Researcher: The target is a 4Fe-4S dicluster domain-containing protein from Comamonadaceae.

Target sequence: MPDHLSKRTAVLPVIARNLCTGCGWCVAACPDHLLVLEVDGQRRKAAELPRPELCPGCGKCLPVCNFRAIRLVKRSAQVPAGGP

Starting antibody Fv, numbered sequentially along each chain: VH: QVQLQQSGAEVKKPGSSVKVSCKASGGSSNSPYISWVRQAPGQGLEWMGGIFITRGAPNYAQKFQGRVTITADESTSTAYMELSSLRSEDTAVYYCAQEDYSFEALDYWGKGTLVTVSS VL: SYVLTQPPSASGTPGQRVAISCSGSNSNIGVLFVHWYQQLPGAAPKLLIYSDNSRASGVPDRFSGSNSGTSASLAISRLQSEDEADYYCAALDLGNYGWVFGGGTKVTVL

This is the structural model for those sequences.
Amino acid sequence: MPDHLSKRTAVLPVIARNLCTGCGWCVAACPDHLLVLEVDGQRRKAAELPRPELCPGCGKCLPVCNFRAIRLVKRSAQVPAGGP
Amino acid sequence: QVQLQQSGAEVKKPGSSVKVSCKASGGSSNSPYISWVRQAPGQGLEWMGGIFITRGAPNYAQKFQGRVTITADESTSTAYMELSSLRSEDTAVYYCAQEDYSFEALDYWGKGTLVTVSS
Amino acid sequence: SYVLTQPPSASGTPGQRVAISCSGSNSNIGVLFVHWYQQLPGAAPKLLIYSDNSRASGVPDRFSGSNSGTSASLAISRLQSEDEADYYCAALDLGNYGWVFGGGTKVTVL
């Protein structure tokens, strides 16, 4: 029986800022309170993970994002800068 | 166990639109996400978009932005995909699939709806 | 064409091992999990392998998945006649924020 948490320590959520609306559902869903809303210089509010080393990779933020802006990325992988 | 029941096959003329339904039953998720994937004859799979049944906020693949409308009716647990301005290259089997939110895998698939576009 | 690259076909005799490659990029397979689907003739795709190497419920252990860098592989050991099908790799993609698929590999059992 597959366990969705069997790989959680190897992953970390990455937020696509251009899809994120800043709604805050993922911030509310994070049990360790690691996600925050951050406003950039162009008044674009988005979710952010400022201390990724503290994240256990539980993935609870994924199903609450209506815009599917959150991906579980492998920790050992190099994440491309920005979107297209 | 999740079951996805899709509406029947359709024959359409170029320039018209088609609306395909996908009724989800048997799952334990209180926020199921339904994706739409099409497959033209002899071709591979192409993701079109999806929707959370209970939240009504769709996501669209860029290729289909402006031509596809994805909606849901929570009371019947049914998702809908409407594709407008049909062309012959839109002839395909249109699948709905439910995602496992844990790893975003497309776990359960409907049987598909054949849409034929011909004059 | 397809964002992920698969060979169009592969074949073997019963009992042999067949492997199917899937090449992607650092916007999909290199940073995100790969999944594999089996599509029998006339049927909808069915989840076979998820999260790189985990077998879906009811999938025999002769099916296995692996990946390294931006490439993934599905292996079918002890090939059987019922394995004749099309196989697709899939991943989410950071660049287009949705699913990307390979073009499919038709496996023929000789």
């Amino acid at each position: 029986m597959p366990d969705h948490l069997s790989k959680r320590t190897a992953v970390l959520p990455v937020i696509a800022r251009n899809l994120c609306t800043g709604c805050g559902w993922c911030v509310a869903a994070c049990p360790d309170h690691l996600l925050v809303l951050e406003v950039d210089g162009q008044r674009r509010k988005a979710a952010e993970l400022p201390r990724p080393e503290l994240c256990p990779g539980c993935g609870k933020c994924l199903p609450v994002c209506n815009f599917r802006a959150i991906r579980l990325v492998k920790r050992s992988a190099q994440v491309p800068a920005g979107g297209p | 166990q999740v079951q996805l029941q899709q509406s029947g096959a359709e024959v359409k003329k170029p320039g018209s639109s088609v609306k395909v339904s996908c009724k989800a039953s048997g799952g334990s998720s209180n926020s199921p996400y339904i994706s739409w994937v099409r497959q033209a004859p002899g071709q591979g799979l192409e993701w079109m978009g999806g929707i959370f049944i209970t939240r009504g906020a769709p996501n669209y693949a860029q290729k289909f932005q402006g031509r596809v409308t994805i909606t849901a009716d929570e009371s019947t647990s049914t998702a809908y995909m409407e594709l407008s301005s049909l062309r012959s290259e839109d002839t395909a089997v249109y699948y709905c699939a439910q995602e496992d939110y844990s790893f975003e895998a497309l776990d359960y698939w409907g049987k598909g709806t054949l849409v034929t576009v011909s004059s | 064409s397809y964002v992920l690259t698969q060979p169009p076909s592969a074949s073997g005799t019963p009992g042999q091992r067949v492997a199917i490659s899937c090449s992607g990029s650092n916007s999909n397979i290199g940073v995100l999990f790969v999944h594999w689907y089996q599509q029998l003739p006339g049927a909808a795709p069915k989840l076979l392998i998820y999260s790189d190497n985990s077998r879906a419920s009811g999938v025999p252990d002769r099916f296995s998945g692996s990946n390294s860098g931006t490439s993934a592989s599905l292996a079918i050991s002890r090939l059987q006649s019922e394995d004749e099908a099309d196989y697709y790799c899939a991943a989410l993609d950071l660049g287009n924020y949705g699913w990307v698929f390979g073009g499919g590999t038709k496996v023929t059992v000789l």

Modeller: All structures and binding changes here are computed predictions, not experimental observations.

Researcher: The first trial combines heavy-chain Y33V with light-chain G98S. Y33 packs against target R68, and G98 grazes target R71. What happens?

Modeller: It scores below the starting design, which remains the parent sequence. The predicted pose is too uncertain to assign new contacts. Valine may be too short to support R68 as the aromatic ring does, but either mutation could be responsible.

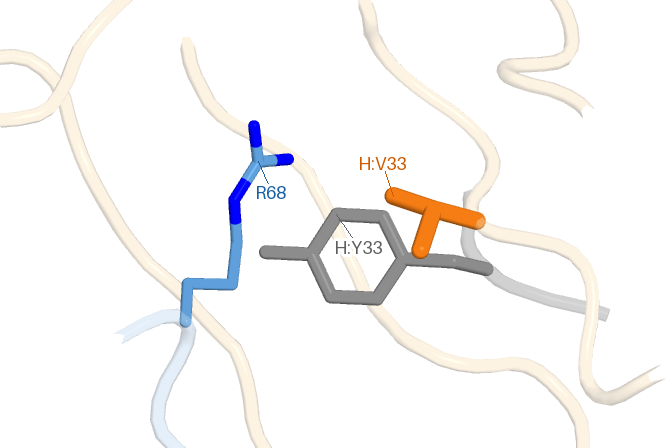
Heavy-chain Y33V beside target R68, with the old side chain gray, the new one orange and target residues blue. Here and below, any dashes link polar atoms that lie close in one sampled model; the description keeps to bonds found in a majority of the models.

Researcher: What about light-chain N53R/G95K? N53 hydrogen-bonds to target K7, while G95 has no lasting contact.

Modeller: The pair scores level with the parent sequence and is not kept. Neither new residue engages the target, and light-chain S51 also loses its backbone hydrogen bond to K7. Those bonds to K7 seem to contribute little.

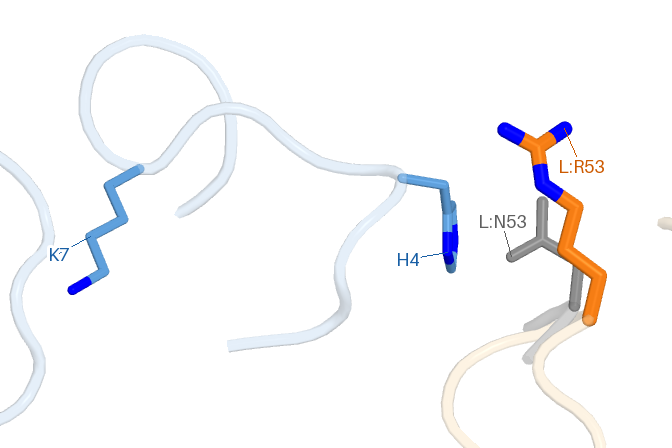
Light-chain N53R with target H4 and K7.

Researcher: Next is heavy-chain S102Y with light-chain N53G/G95N. S102 rests on target H4, N53 bonds to target K7, and G95 is free.

Modeller: Predicted binding is essentially unchanged, so the parent sequence stays. Y102 spreads over target H4, K7, R8, C58, G59 and L72 and adds hydrogen bonds, while N95 brushes target P84. G53 lets go of K7, and light-chain S51 and Y97 lose backbone bonds to the target. Gains and losses may cancel.

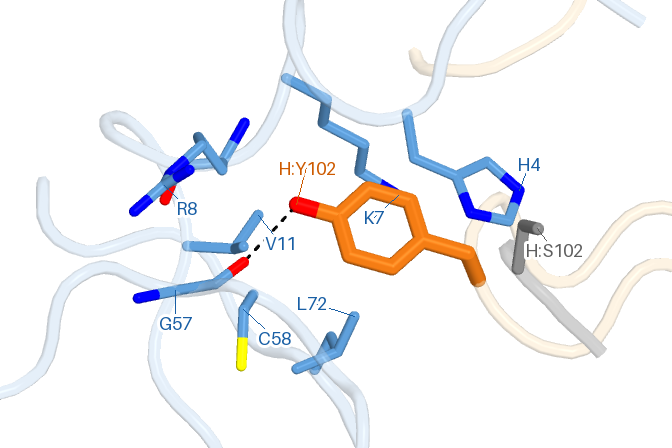
Heavy-chain S102Y with target H4, K7, R8, V11, G57, C58 and L72.

Researcher: And light-chain I29T/S51L? I29 skims target K74, and S51 lies against target K7 with a backbone hydrogen bond.

Modeller: This scores about the same as the parent sequence and is set aside. T29 makes no stable contact, and L51 keeps both interactions with K7, as a backbone bond needs no particular side chain. The pose shifts, giving heavy-chain E99 a salt bridge to target R71 but costing light-chain L94 and Y97 their contacts there.

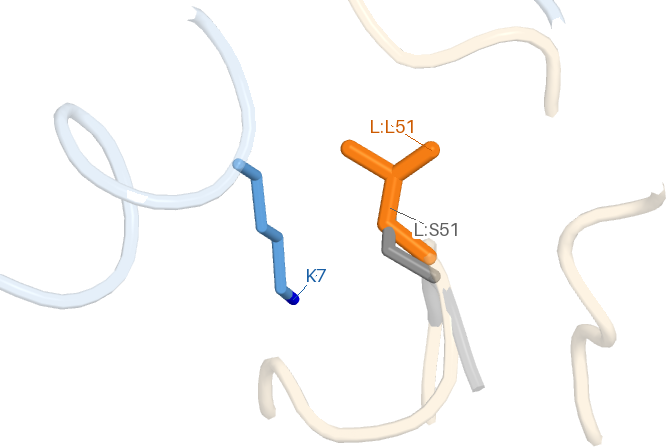
Light-chain S51L beside target K7.

Researcher: How does light-chain D52I/N53G fare? D52 forms a salt bridge with target K74, and N53 has its bond to target K7.

Modeller: It is predicted to weaken binding, and is dropped. Neither replacement holds the target. Since N53G appeared in an earlier combination without a net cost, the likelier cause is D52I: isoleucine cannot balance the lysine's positive charge.

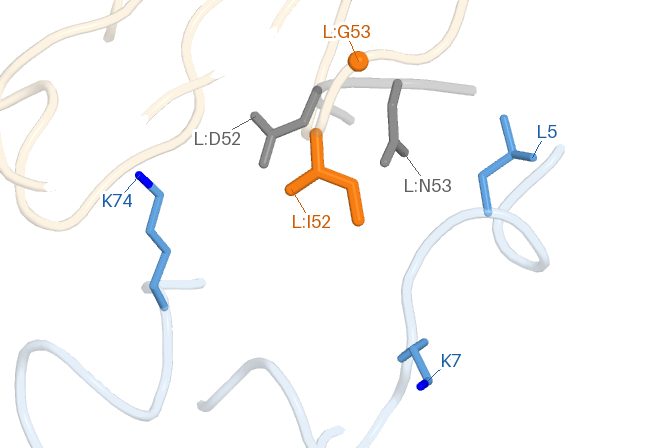
Light-chain D52I/N53G with target L5, K7 and K74.

Researcher: Consider heavy-chain Y101R/E104L in CDR-H3. Y101 packs against target P63, and E104 sits at the fringe of target L62, I70 and R71.

Modeller: The prediction hardly moves, so neither is kept. R101 still lies on P63 and adds a hydrogen bond to its backbone, while L104 has no stable contact. Arginine's long stem can apparently stand in for the ring, and E104 has little to lose in this pose.

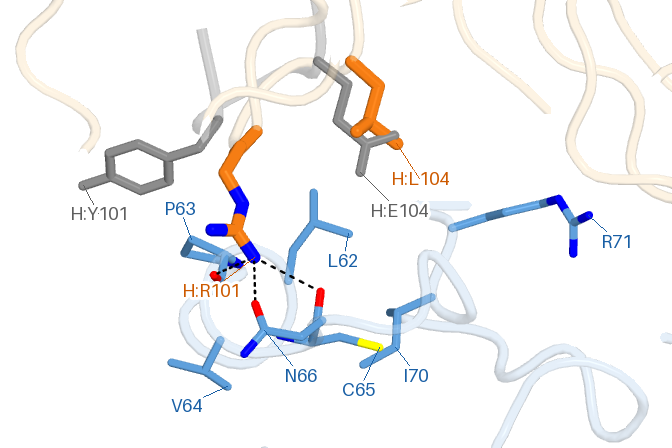
Heavy-chain Y101R/E104L with target L62, P63, V64, C65, N66, I70 and R71.

Researcher: Now heavy-chain S102P joins light-chain V31R. S102 touches target H4. V31 packs against target V73 and A77, and pairs backbone to backbone with target K74.

Modeller: Together they score above the parent sequence and are carried forward. P102 contacts target L5 as well as H4. R31 gives up A77 but retains V73 and the backbone bond to K74. Proline may stiffen CDR-H3 in a useful shape while adding nonpolar surface, though the two mutations' effects cannot be separated.

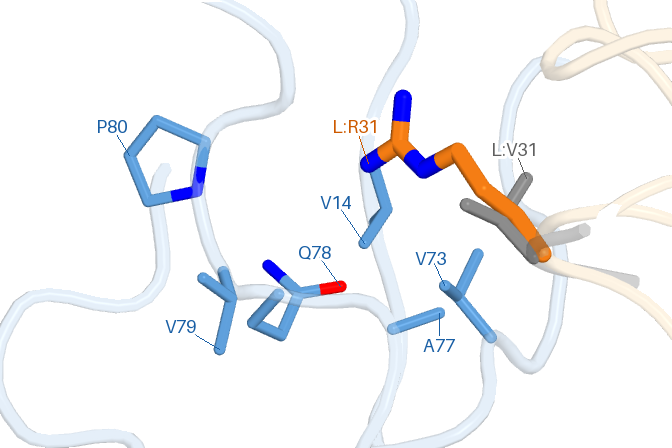
Light-chain V31R with target V14, V73, A77, Q78, V79 and P80.

Researcher: On that background, what does light-chain F33I/S54R do? F33 contacts target K7, V11 and K74, while S54 only brushes K7.

Modeller: The variant scores below the parent sequence and is discarded. I33 touches target L72 and K74 instead, R54 finds no partner, and light-chain L32 slips off target V73. A flat ring may cover this surface better than a branched side chain. An arginine near K7 could also be unfavorable.

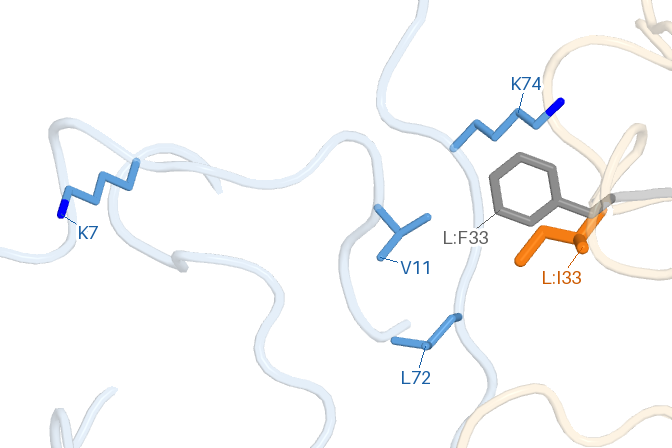
Light-chain F33I with target K7, V11, L72 and K74.

Researcher: Take heavy-chain Y101N/F103I. Y101 now lies against target L5 and G59 and bonds to the backbone of target C58. F103 packs against target L62.

Modeller: Predicted binding stays about level, and the parent sequence stands. N101 only grazes L62, while I103 settles against target M1 and H4. Neither aromatic ring appears essential, although the new packing could be masking a loss.

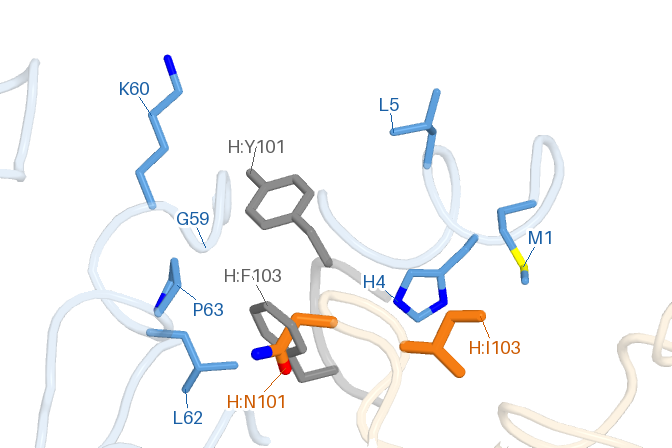
Heavy-chain Y101N/F103I with target M1, H4, L5, G59, K60, L62 and P63.

Researcher: What about heavy-chain Y101L with light-chain L92S? Y101 has those same contacts with target L5, C58 and G59, and L92 leans on target R71.

Modeller: This is predicted to strengthen binding and becomes the parent sequence. L101 packs against target P63 and R68, and S92 hydrogen-bonds to R71. Heavy-chain E104 also gains a bond to the backbone of target L72. Leucine may fit the nonpolar surface around P63 and help the loop settle, but serine could contribute too.

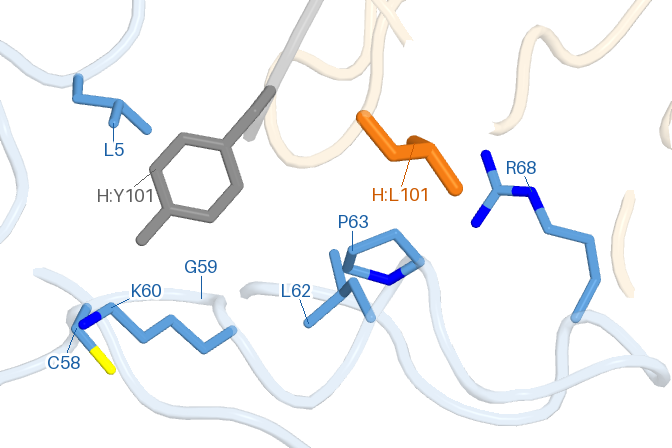
Heavy-chain Y101L with target L5, C58, G59, K60, L62, P63 and R68.

Researcher: The next trial pairs heavy-chain G56S with light-chain L94I. G56 is at the edge of target N66, and L94 packs against target R71 and V73.

Modeller: It scores below the parent sequence and is not kept. Neither new residue holds a contact, and light-chain G95 loses a backbone bond to target N18. Isoleucine branches closer to the backbone and may not fit as leucine does. Alternatively, CDR-H2 may need glycine's flexibility.

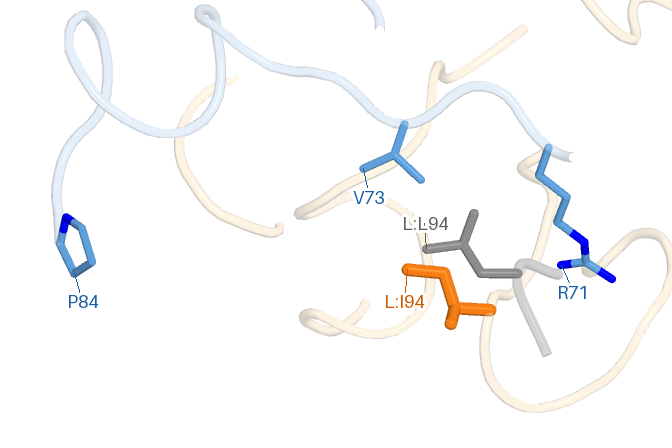
Light-chain L94I with target R71, V73 and P84.

Researcher: And heavy-chain E104D with light-chain G95N? E104 now forms salt bridges with target R68 and R71, packs against target L62 and R71, and bonds to the target's L72 backbone. G95 has its bond to target N18.

Modeller: The pair is predicted to weaken binding sharply, so it is dropped. D104 only grazes the two arginines, and N95 only skims target A16 and N18. Aspartate keeps the charge but is one carbon shorter, probably too short for this network. Position 104 tolerated leucine before the network formed, so its importance seems to depend on the pose. G95N may add to the loss.

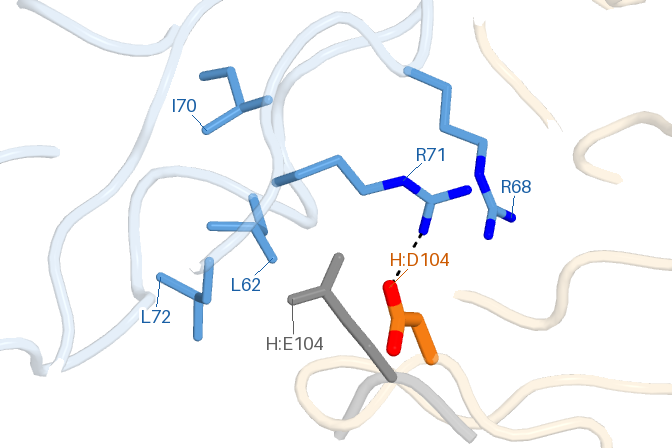
Heavy-chain E104D with target L62, R68, I70, R71 and L72.

Researcher: How about heavy-chain N59Q/Y108W with light-chain Y50R? N59 brushes target F67 and R68, and Y108 has no regular contact. Y50, in the framework, packs against target P2 and D3 and bonds to the D3 backbone.

Modeller: These score below the parent sequence, which stays. Q59 reaches R68, but W108 and R50 make no stable contact, and heavy-chain L101, P102 and F103 each lose some packing. Removing Y50 may unsettle the target's N-terminal segment and the adjoining CDR-H3, though no mutation is isolated.

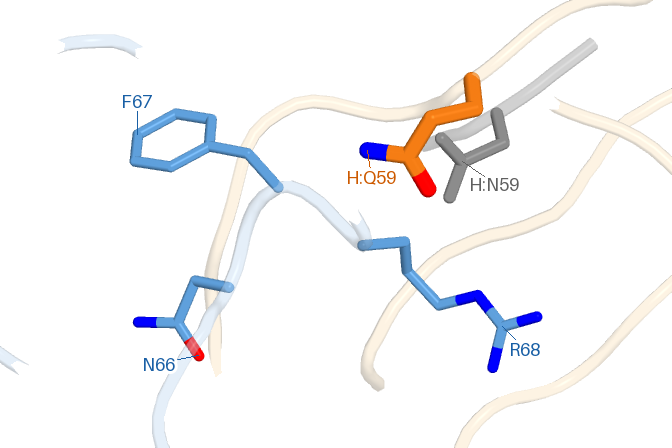
Heavy-chain N59Q with target N66, F67 and R68.

Researcher: Then comes heavy-chain N59E/F103L. N59 again lightly touches target F67 and R68, and F103 now rests on target H4.

Modeller: It scores far below the parent sequence and is discarded. E59 forms salt bridges with target R68 and R71, and L103 keeps H4. However, heavy-chain L101 loses R68, and heavy-chain E104 loses its bond to target L72. Another acid may compete for arginines that already have partners, but the contacts do not fully explain so large a drop.

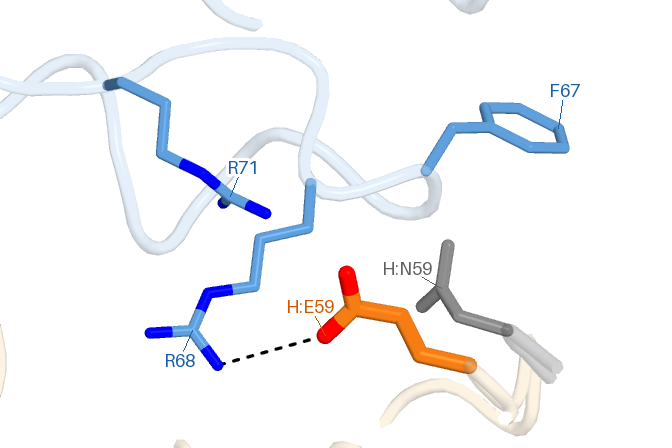
Heavy-chain N59E with target F67, R68 and R71.

Researcher: What happens with heavy-chain N30L and light-chain S92L? N30 has no lasting contact, and S92 hydrogen-bonds to target R71.

Modeller: Predicted binding is about unchanged, and the parent sequence is retained. L30 stays off the target, while L92 packs against R71 again. Position 92 seems to accept either kind of contact, hinting that the earlier gain owed more to heavy-chain Y101L.

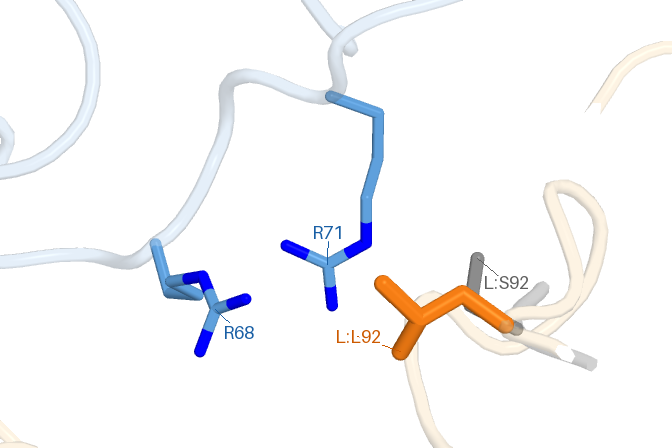
Light-chain S92L with target R68 and R71.

Researcher: Now take heavy-chain F52G with light-chain S92L/Y97F. F52 packs against target N66 and R68, S92 bonds to target R71, and Y97 lies against both arginines.

Modeller: The combination is predicted to strengthen binding, and all three mutations carry forward. The pose shifts, and F97 nestles among target V14, I15, A16, L19, A69, I70 and R71. L92 packs against R71. G52 only skims N66, but heavy-chain S31 and T54 now hydrogen-bond to it. Losing the tyrosine hydroxyl probably suits that largely hydrophobic patch, and removing F52 may make room for the shift. The credit remains shared.

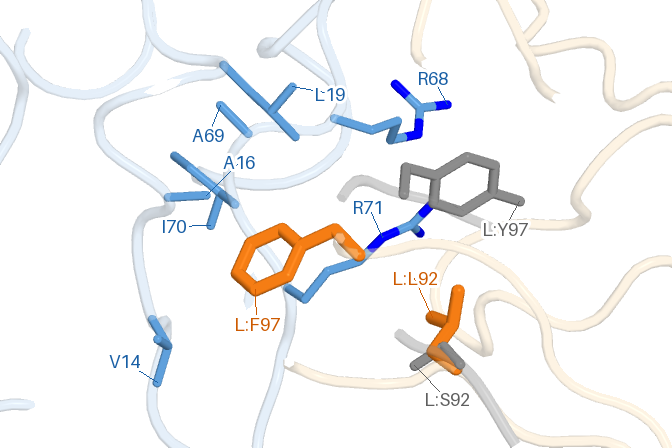
Light-chain Y97F/S92L with target V14, A16, L19, R68, A69, I70 and R71.

Researcher: How does heavy-chain S31P with light-chain N96L compare? S31 has its new bond to target N66, and N96 grazes target L19.

Modeller: This scores below the parent sequence and is left behind. P31 only brushes target N66 and R68, L96 makes no stable contact, and light-chain F97 loses target V14 and I15. Proline cannot donate a hydrogen bond, and the change beside F97 may disturb its seating. Either could explain the decline.

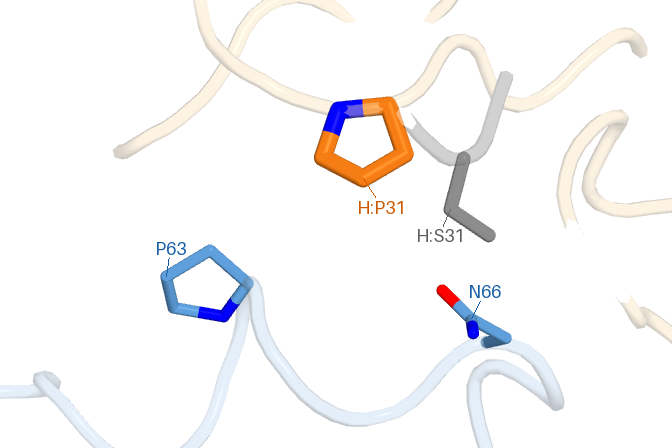
Heavy-chain S31P with target P63 and N66.

Researcher: And heavy-chain Y33K with light-chain F33I? The tyrosine packs against target R68, and the phenylalanine against target V11 and K74.

Modeller: They are predicted to weaken binding, so the parent sequence stays. K33 still touches R68 and bonds to the backbone of target P63, while I33 contacts V11 and target L72. The pose shifts, costing contacts with target L19, F67 and V73. Lysine puts a positive charge beside an arginine, and each aromatic was also replaced in an earlier trial that lost ground, so both rings may matter.

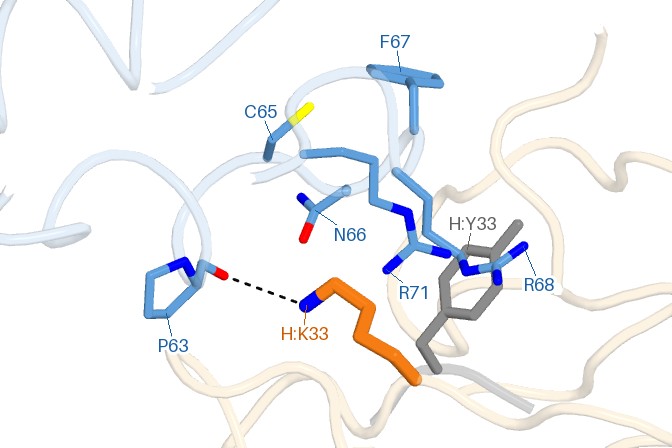
Heavy-chain Y33K with target P63, C65, N66, F67, R68 and R71.

Researcher: Which design comes out best overall?

Modeller: The one with heavy-chain F52G/Y101L/S102P and light-chain V31R/Y97F, with light-chain position 92 back at leucine. It scores far above the starting design, although confidence in its predicted interface is only moderate.

Final sequence: VH: QVQLQQSGAEVKKPGSSVKVSCKASGGSSNSPYISWVRQAPGQGLEWMGGIGITRGAPNYAQKFQGRVTITADESTSTAYMELSSLRSEDTAVYYCAQEDLPFEALDYWGKGTLVTVSS VL: SYVLTQPPSASGTPGQRVAISCSGSNSNIGRLFVHWYQQLPGAAPKLLIYSDNSRASGVPDRFSGSNSGTSASLAISRLQSEDEADYYCAALDLGNFGWVFGGGTKVTVL

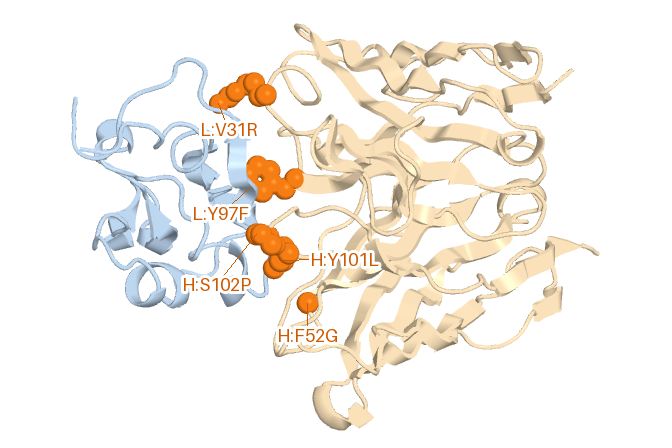
The whole final complex, with the target pale blue, the binder pale orange and side chains that differ from the start as orange spheres.

Researcher: What does this target want from a binder?

Modeller: The predictions favor well-placed acids for its positive charges: heavy-chain E99 for target R68 and R71, the full-length heavy-chain E104 for R71, and light-chain D52 for target K74. They also favor nonpolar packing, with light-chain F97 in the patch around target V14, L19 and I70, and heavy-chain L101 on target L62 and P63. Aromatics are preferred at heavy-chain 33, against R68, and light-chain 33, against target V11 and K74.

Around this core, the best design has heavy-chain S31 and T54 bonding to target N66, and light-chain R31 and L32 lying along target V73. It keeps glycine at heavy-chain 52 and proline at heavy-chain 102.

Because mutations came in groups, the cautions are inferences. The predictions argue against shortening heavy-chain E104, removing light-chain D52 or Y50, replacing either ring at position 33, or crowding the arginines with another acid at heavy-chain 59. Extra contacts count for little when they displace existing ones.